The surface this binder covers is mostly greasy. It belongs to a PRC-barrel domain-containing protein from Thermoplasma, and the sequence below may be one domain of it. Oily strand residues form the middle, the chain's first residues lie at one edge, and a loop near the far end adds aromatic rings and acidic groups. The binder is a minibinder, a small helical protein. All structures and outcomes here are computed, not measured: nobody has made or tested any of these binders, and every effect on binding is a prediction.

Target: MMDFYSRLIEKPVMSSSGEIIGHVKNFSIDEKWNIVTMIASPASKKYENLPTDDDGNFLIPMANVNVGKDAIVVMNIESIKRSVKQDQGIDPQWFHQ
Starting binder: PPRLSFARLLQIVLGVLSAVLRPAARRARAAGRRPRRLRRKLYLSDIMRMVEVAERAGAQSPEEAYEAIRRDPELARILDELRDSVERGQ

A model of the two together, with the target as the first chain:
Amino acid sequence: MMDFYSRLIEKPVMSSSGEIIGHVKNFSIDEKWNIVTMIASPASKKYENLPTDDDGNFLIPMANVNVGKDAIVVMNIESIKRSVKQDQGIDPQWFHQ
Amino acid sequence: PPRLSFARLLQIVLGVLSAVLRPAARRARAAGRRPRRLRRKLYLSDIMRMVEVAERAGAQSPEEAYEAIRRDPELARILDELRDSVERGQ
């Protein structure tokens, strides 16, 4: 179980066509403790249309991530859109008690 | 006593986070503030570091894990920032 984080950090992130997108840097967690977003350092300017954080790292929904043995593959990369609305925070369910 | 498993320590750490953040959300609501997007995002690296610190301290309970986390200045700051973000509604 500790292996998930340590195995994935710095792993190459590739498109389904085999192009290098970047390398795993971190993951974000939602209010239900699910891993929801992969944060990847960029390795290519080709993918500058992907959503990014303030440091320029790619924000890739885990729904688009397929974890392989040697690399992480991003599926349906064209469905990932940069959106100001998608940068909204998640209201933790604790707020609605 | 033997050290707790990763899975058990992770449950404890998530419980500590809930115990800190839930009262802050209640205070914000009582003050009439609407729940807002968290300014400070929660990252897996933060949780993993909290688990690591609790493990090195030999924590066996949420109270012991909390104390171990608070002794780490960076984690204490992260925890305070999360609580403050929830309470102020930023």

On the target, Phe27, Ile29 and Ile35 make up the oily middle, with Met1, Met2 and Tyr5 beside them. Trp33 stands nearby, and the late loop runs from Asp87 to Gln97. The starting binder lays helix 1 along Trp33, Trp94 and Phe95, while a loop and the start of helix 2 cover the middle. Each step below mutates the current lead, the best design so far, which at first is the starting binder.

Q: Leu44, at the start of the binder's helix 2, packs against target Tyr5, Phe27, Ile29 and Ile35, and its backbone hydrogen-bonds to the backbone of Phe27. What does Leu44Met do?

A: Predicted affinity is about level, so the current lead stays. Met44 keeps all those contacts and adds target Met1, while binder Ala25 and Val86 lose Phe95. Both side chains are oily and similar in size, which probably explains the small effect.

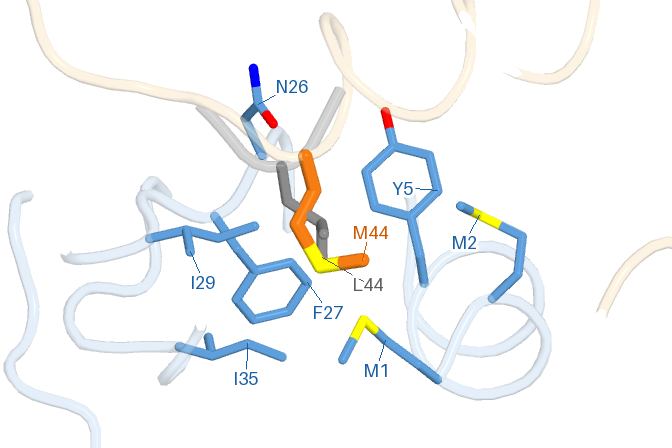
Leu44Met beside target Met1, Tyr5, Phe27, Ile29 and Ile35, with the old side chain gray, the new one orange and the target's residues blue. These views use one predicted model apiece and draw its polar contacts as dashes; the text counts only contacts that most of the models share.

Q: Two loop mutations come together, Arg37Asn and Leu42Val. Binder Arg37 forms a salt bridge (a pairing of opposite charges) with target Asp87 and also touches Gln88. Leu42 packs on Ile29 and Trp33, and its backbone bonds to that of Ile29. How does the pair fare?

A: It is predicted to bind about as well as before, and the current lead is unchanged. Asn37 touches only target Gly89. Val42 keeps its hold on Ile29 but swaps Trp33 for Trp94. Perhaps valine, still oily, is enough here; the pair cannot show what either mutation does alone.

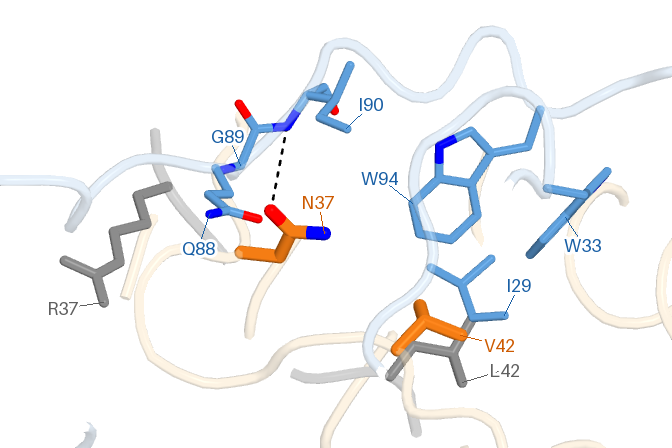
Arg37Asn and Leu42Val near target Ile29, Trp33, Gln88, Gly89 and Trp94, with the old binder laid onto the new pose.

Q: Now Leu38Ser, Tyr43Leu and Leu44Met are combined. In the binder's loop, Leu38 rests on target Pro92 and Tyr43 on Asn26, Ser28 and Ile39; Leu44 sits in the oily middle as before. What follows?

A: Predicted affinity rises, and the triple mutant becomes the current lead. The backbone at Ser38 now pairs with that of target Ile90, Leu43 keeps Asn26 and Ser28, and Met44 again reaches Met1. Binder Arg37 turns to a salt bridge with Asp91. Since Leu44Met alone changes little, the gain probably needs one or both of the other mutations.

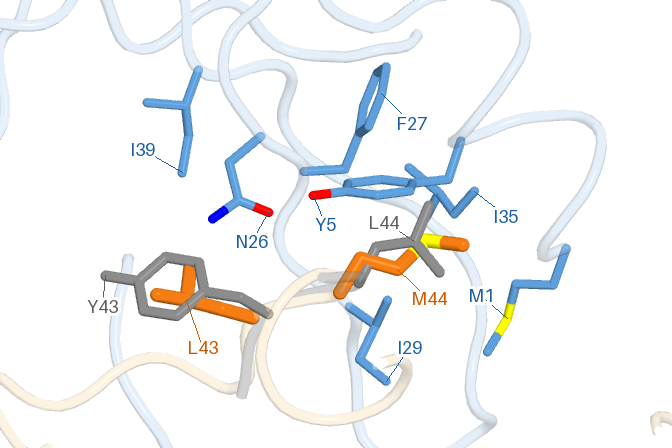
Tyr43Leu and Leu44Met against target Met1, Tyr5, Asn26, Phe27, Ile29 and Ile39.

Q: The next step joins Phe6Met, Lys41Ser and Leu42Tyr. Binder Phe6, in helix 1, packs on target Met2; Lys41 lies on Ser28 and Gln88; Leu42 packs on Ile29, Ile90 and Trp94. Is this a better set?

A: No, it is predicted to bind worse, and the current lead stays. Met6 still meets target Met2, but Ser41 makes only slight contact, and Tyr42 moves to Asp30 and Trp33. The whole binder shifts, and helix 1 loses Phe95. Serine's short side chain may be part of the cause, though the three are not separated.

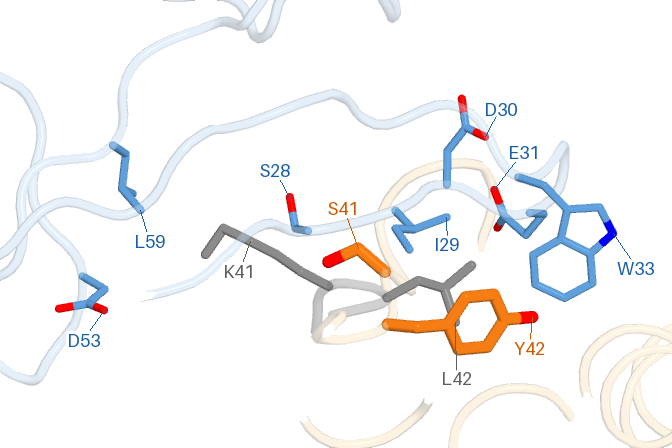
Lys41Ser and Leu42Tyr near target Ser28, Ile29, Asp30 and Trp33.

Q: Leu14Asp, Leu21Pro and Ser38Asn arrive as a set. In helix 1, binder Leu14 packs on target Trp33 and Leu21 on Phe95, while the backbone of Ser38 pairs with that of Ile90. What is the effect?

A: Predicted affinity falls sharply, so the current lead is kept. The model no longer settles on a way for the binder to dock, so there are no new contacts to read. Proline tends to break helices, and that is a likely contributor, but any of the three could matter.

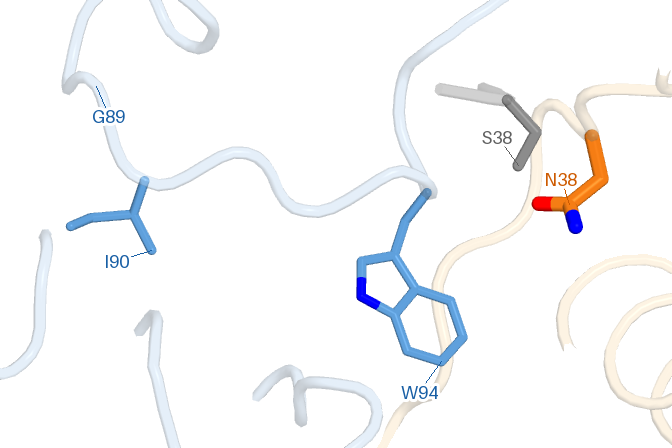
Ser38Asn near target Gly89, Ile90 and Trp94.

Q: Leu14Phe, Arg22Thr and Ser45Tyr are tried together. Binder Leu14 packs on target Trp33. Arg22 lies on Phe95 and Gln97, and its side chain bonds to the backbone of Gln97. Ser45, in helix 2, touches Tyr5 and bonds to Asn26 through both backbone and side chain. Does the set help?

A: It is expected to hurt badly, and the current lead holds. Again the docking cannot be placed with confidence. Tyrosine is far larger than serine and may not fit beside Asn26, but the set does not show which mutation does the damage.

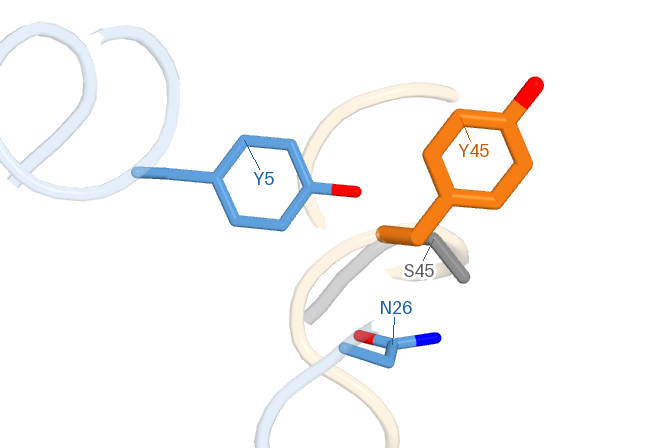
Ser45Tyr beside target Tyr5 and Asn26.

Q: Binder Arg40 sits in the loop, where its backbone bonds to the backbone of target Ile90. What comes of Arg40Leu, a single mutation?

A: Predicted affinity is much lower, and the current lead does not change. No reliable docked position emerges. The contacts do not explain this, because the one interaction listed for Arg40 comes from its backbone, which leucine also has.

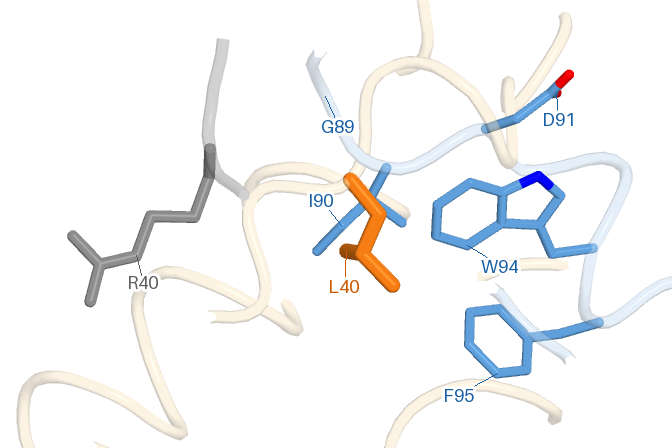
Arg40Leu near target Gly89, Ile90, Asp91, Trp94 and Phe95, laid onto the earlier design's pose.

Q: Leu21Lys and Lys41Pro are paired. Binder Leu21 packs on target Phe95, and Lys41 on Ser28 and Gln88. Which way does binding go?

A: The double mutant is predicted to bind worse, leaving the current lead in place. Lys21 bonds to the backbone of target Glu31 instead, and Pro41 touches only Ser28. The binder shifts, and Arg22 loses Phe95. Trading an oily residue for a charged one probably weakens the hold on that ring, though Lys41Pro may share the blame.

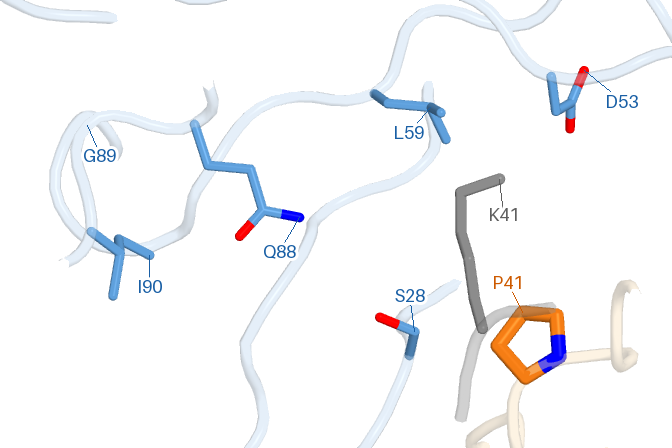
Lys41Pro near target Ser28, Asp53, Leu59, Gln88 and Gly89.

Q: Lys41Arg comes with Ile69Leu. Binder Lys41 packs on target Ser28 and Gln88; Ile69, in helix 3, has no steady contact with the target. What does the pair do?

A: Predicted affinity rises, and this pair joins the current lead. Arg41 packs on target Ser28 and Leu59 and forms a salt bridge with Asp87, while Leu69 still touches nothing on the target. The new charge pairing is a plausible source of the gain, but Ile69Leu has not been tested apart from it.

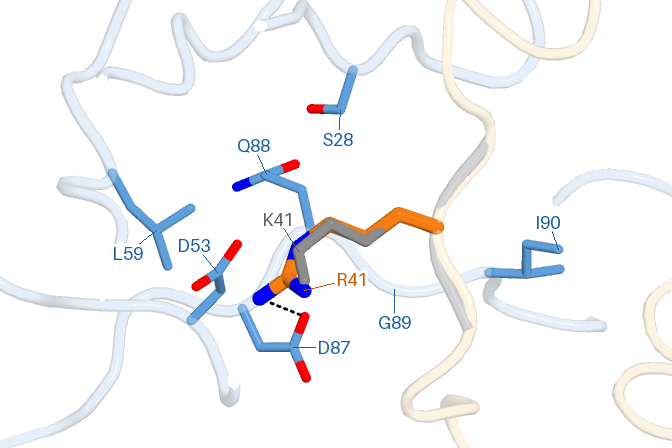
Lys41Arg near target Ser28, Leu59, Asp87 and Gln88.

Q: Three larger side chains go in at once: Ala25Phe, Pro35Phe and Val86Trp. Binder Ala25, in helix 1, grazes target Pro92 and Phe95; Pro35 packs on Pro92 and Gln93; Val86, in helix 4, packs on Pro92 and Phe95. Is bigger better?

A: Not here: predicted affinity drops a long way, and the current lead remains. Phe25 and Phe35 find no steady contact, Trp86 lands on target Glu31, and the binder moves. The added bulk probably does not fit against the late loop, but which ring is at fault stays open.

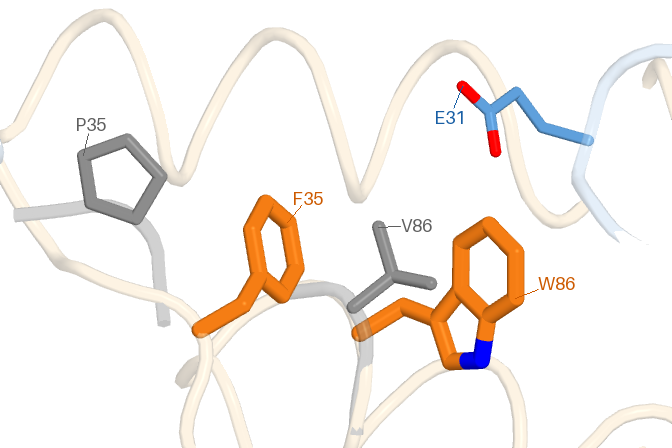
Pro35Phe and Val86Trp near target Glu31, with the old binder laid onto the new pose.

Q: Helix 1 takes Ser18Gln, Leu21Ile and Arg22His. Binder Ser18 only grazes target Trp33, Leu21 packs on Phe95, and Arg22 lies lightly near Phe95, His96 and Gln97. What is the result?

A: The set is predicted to bind far worse, so the current lead stands. Yet Gln18 gains target Phe95, Ile21 reaches Ile90 and Pro92 as well as Phe95, and His22 packs on His96. Elsewhere, Ile47 loses Ile29 and Met48 loses Tyr5. Those losses may matter, but the contacts do not account for so large a fall.

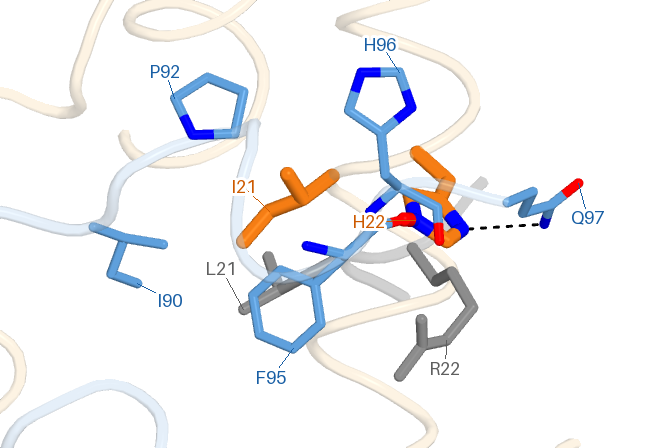
Leu21Ile and Arg22His near target Ile90, Pro92, Phe95 and His96.

Q: Binder Arg36, in the loop, comes only lightly near target Ile90 and Pro92. What does Arg36Val change?

A: Very little: predicted affinity is about equal, and the current lead is retained. Val36 makes the same faint contacts. The side chain probably contributes little here, whether charged or oily.

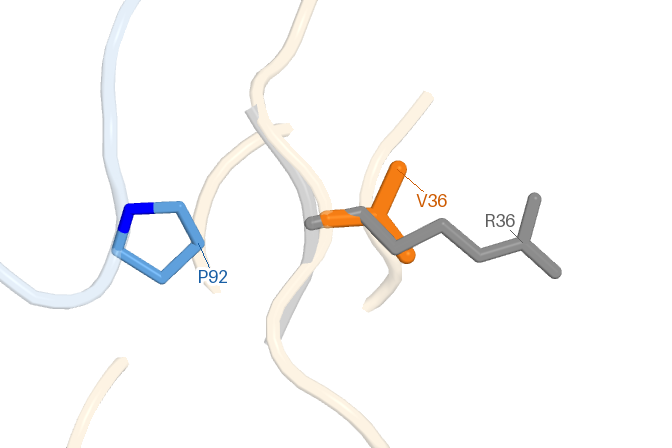
Arg36Val near target Pro92.

Q: Binder Val86, in helix 4, packs on target Pro92 and Phe95. How does the single mutation Val86Ser turn out?

A: It is expected to hurt a great deal, and the current lead is not replaced. Ser86 keeps target Pro92 but loses Phe95, and Arg37 loses its salt bridge with Asp91. A few contacts with Met2 and Trp33 appear elsewhere without making up for it. Serine is smaller and more polar than valine, which probably suits this oily spot poorly.

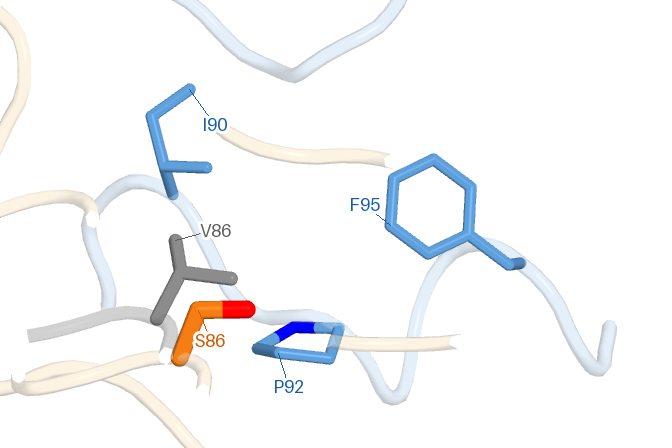
Val86Ser near target Ile90, Pro92 and Phe95.

Q: Binder Ser45 bonds to target Asn26 through both its backbone and its side chain. What happens with Ser45Pro alone?

A: Predicted affinity falls steeply, and the current lead carries on. The model finds no dependable docking. Proline has no hydroxyl group, so it cannot replace serine's side-chain bond to Asn26, a likely part of the loss.

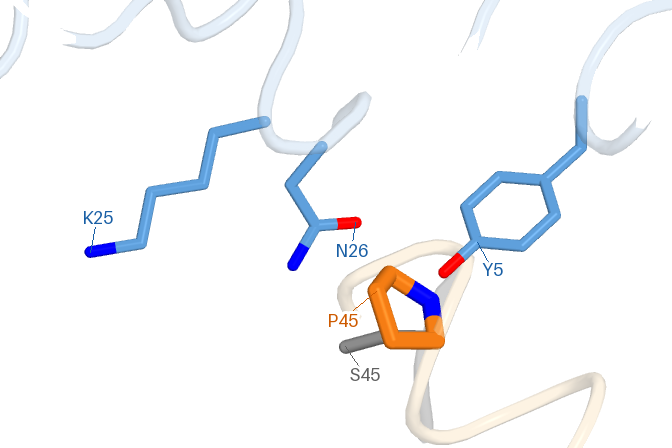
Ser45Pro near target Tyr5, Lys25 and Asn26, laid onto the earlier design's pose.

Q: Arg77, in the binder's helix 4, has no steady contact with the target. Can Arg77Glu matter?

A: Yes, the mutant is predicted to bind better and becomes the current lead. Glu77 does not touch the target either. Elsewhere, binder Arg29 now packs on target Pro92 and bonds to its backbone, while Arg37 loses Gly89 and Asp91. These changes do not explain how a distant charge swap brings the gain.

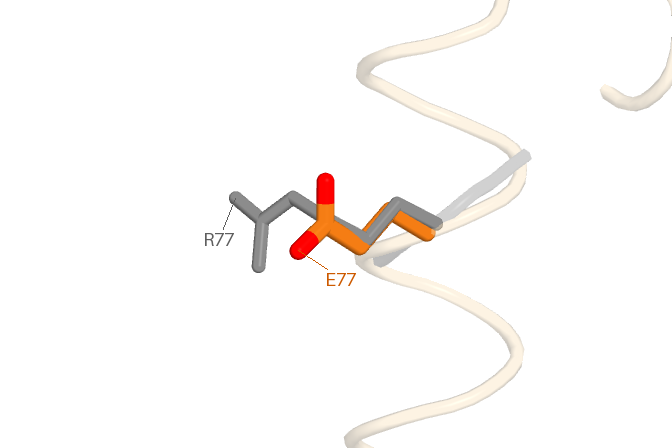
Arg77Glu in helix 4, where no target residue is close enough to be drawn.

Q: In the current lead, binder Arg37 no longer has a steady contact with the target. What does Arg37Ile do now?

A: Predicted affinity is far lower, and the current lead survives. Ile37 has no steady contact either, but the binder shifts, and Arg22 and Ala25 lose target Phe95 and Pro92. Asparagine is tolerated here in an earlier pair, so losing the charge is not a full answer; an oily residue may simply suit this loop position badly.

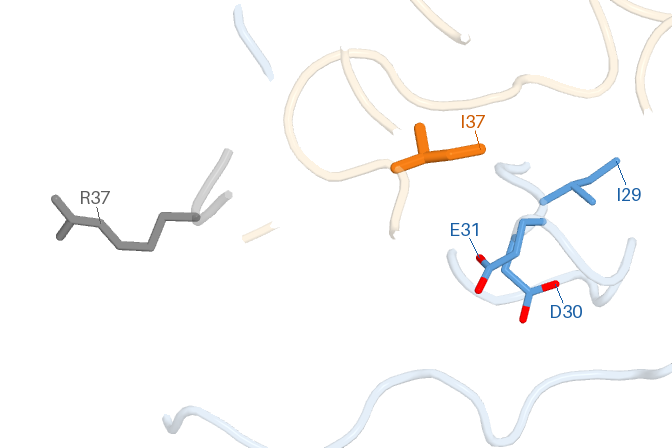
Arg37Ile near target Ile29, Asp30 and Glu31, with the old binder laid onto the new pose.

Q: Met44 packs on target Met1, Tyr5, Phe27, Ile29 and Ile35. What follows from Met44His?

A: The mutation is predicted to bind much worse, and the current lead is unchanged. No trustworthy docked position remains. Histidine is more polar than methionine, which probably makes it a poor match for such oily surroundings.

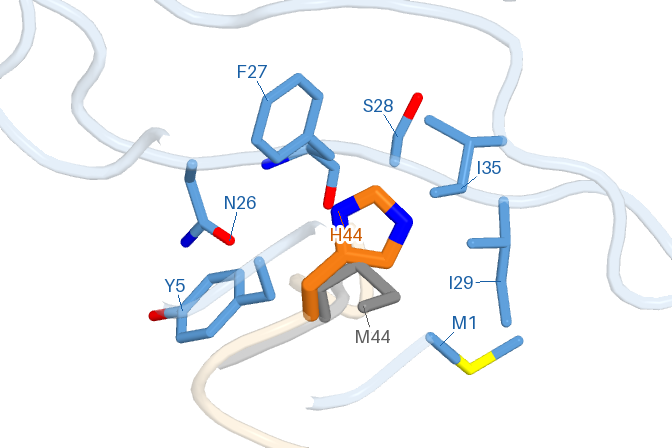
Met44His near target Met1, Tyr5, Phe27, Ile29 and Ile35, laid onto the earlier design's pose.

The last lead is the best design overall, and its predicted affinity is far higher than the starting binder's. It carries Leu38Ser, Lys41Arg, Tyr43Leu, Leu44Met, Ile69Leu and Arg77Glu.

Final binder: PPRLSFARLLQIVLGVLSAVLRPAARRARAAGRRPRRSRRRLLMSDIMRMVEVAERAGAQSPEEAYEALRRDPELAEILDELRDSVERGQ

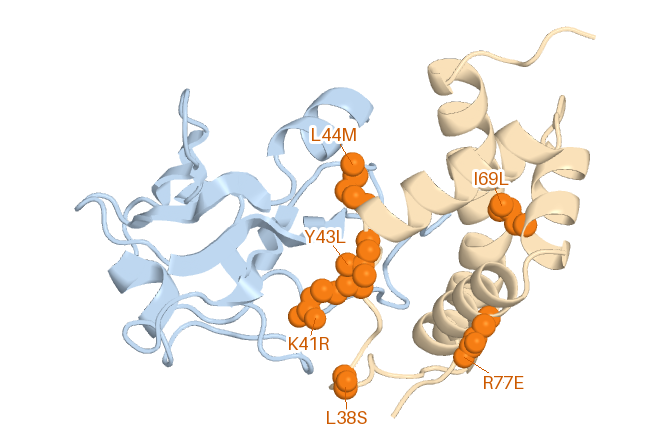
The whole final complex, with the target pale blue, the binder pale orange and the side chains that differ from the start shown as orange spheres.

What does this target want from a binder? The predictions favor an oily, flexible or branched side chain at binder position 44, facing target Tyr5, Phe27, Ile29 and Ile35: leucine and methionine both serve, and histidine does not. Next to it, position 45 favors serine, which bonds to target Asn26. Proline there is costly by itself, and tyrosine appears only in a set that fails.

In the loop, arginine at 41 can pair with target Asp87 and looks better than lysine, although that gain comes with Ile69Leu. Serine and proline at 41 occur only in sets that do worse. Arginine at 40 is worth keeping, even though its contacts do not say why. Position 37 accepts asparagine in one pair but not isoleucine, and position 36 seems free to vary. Leucine at 42 is a sound choice on target Ile29; valine passes in a pair, while tyrosine belongs to a weaker set. Serine at 38 and leucine at 43 arrive together in a winning set, so their separate worth is unknown.

Against the late loop, valine at 86 is favored over serine, and tryptophan there falls within a failing set. Along helix 1, leucines at 14 and 21 meet target Trp33 and Phe95, and arginine at 22 also reaches Phe95. Every set that alters these positions is predicted to do worse, but none isolates a single residue, so caution is wiser than a firm rule. Finally, Arg77Glu shows that a position away from the target can still matter to predicted binding.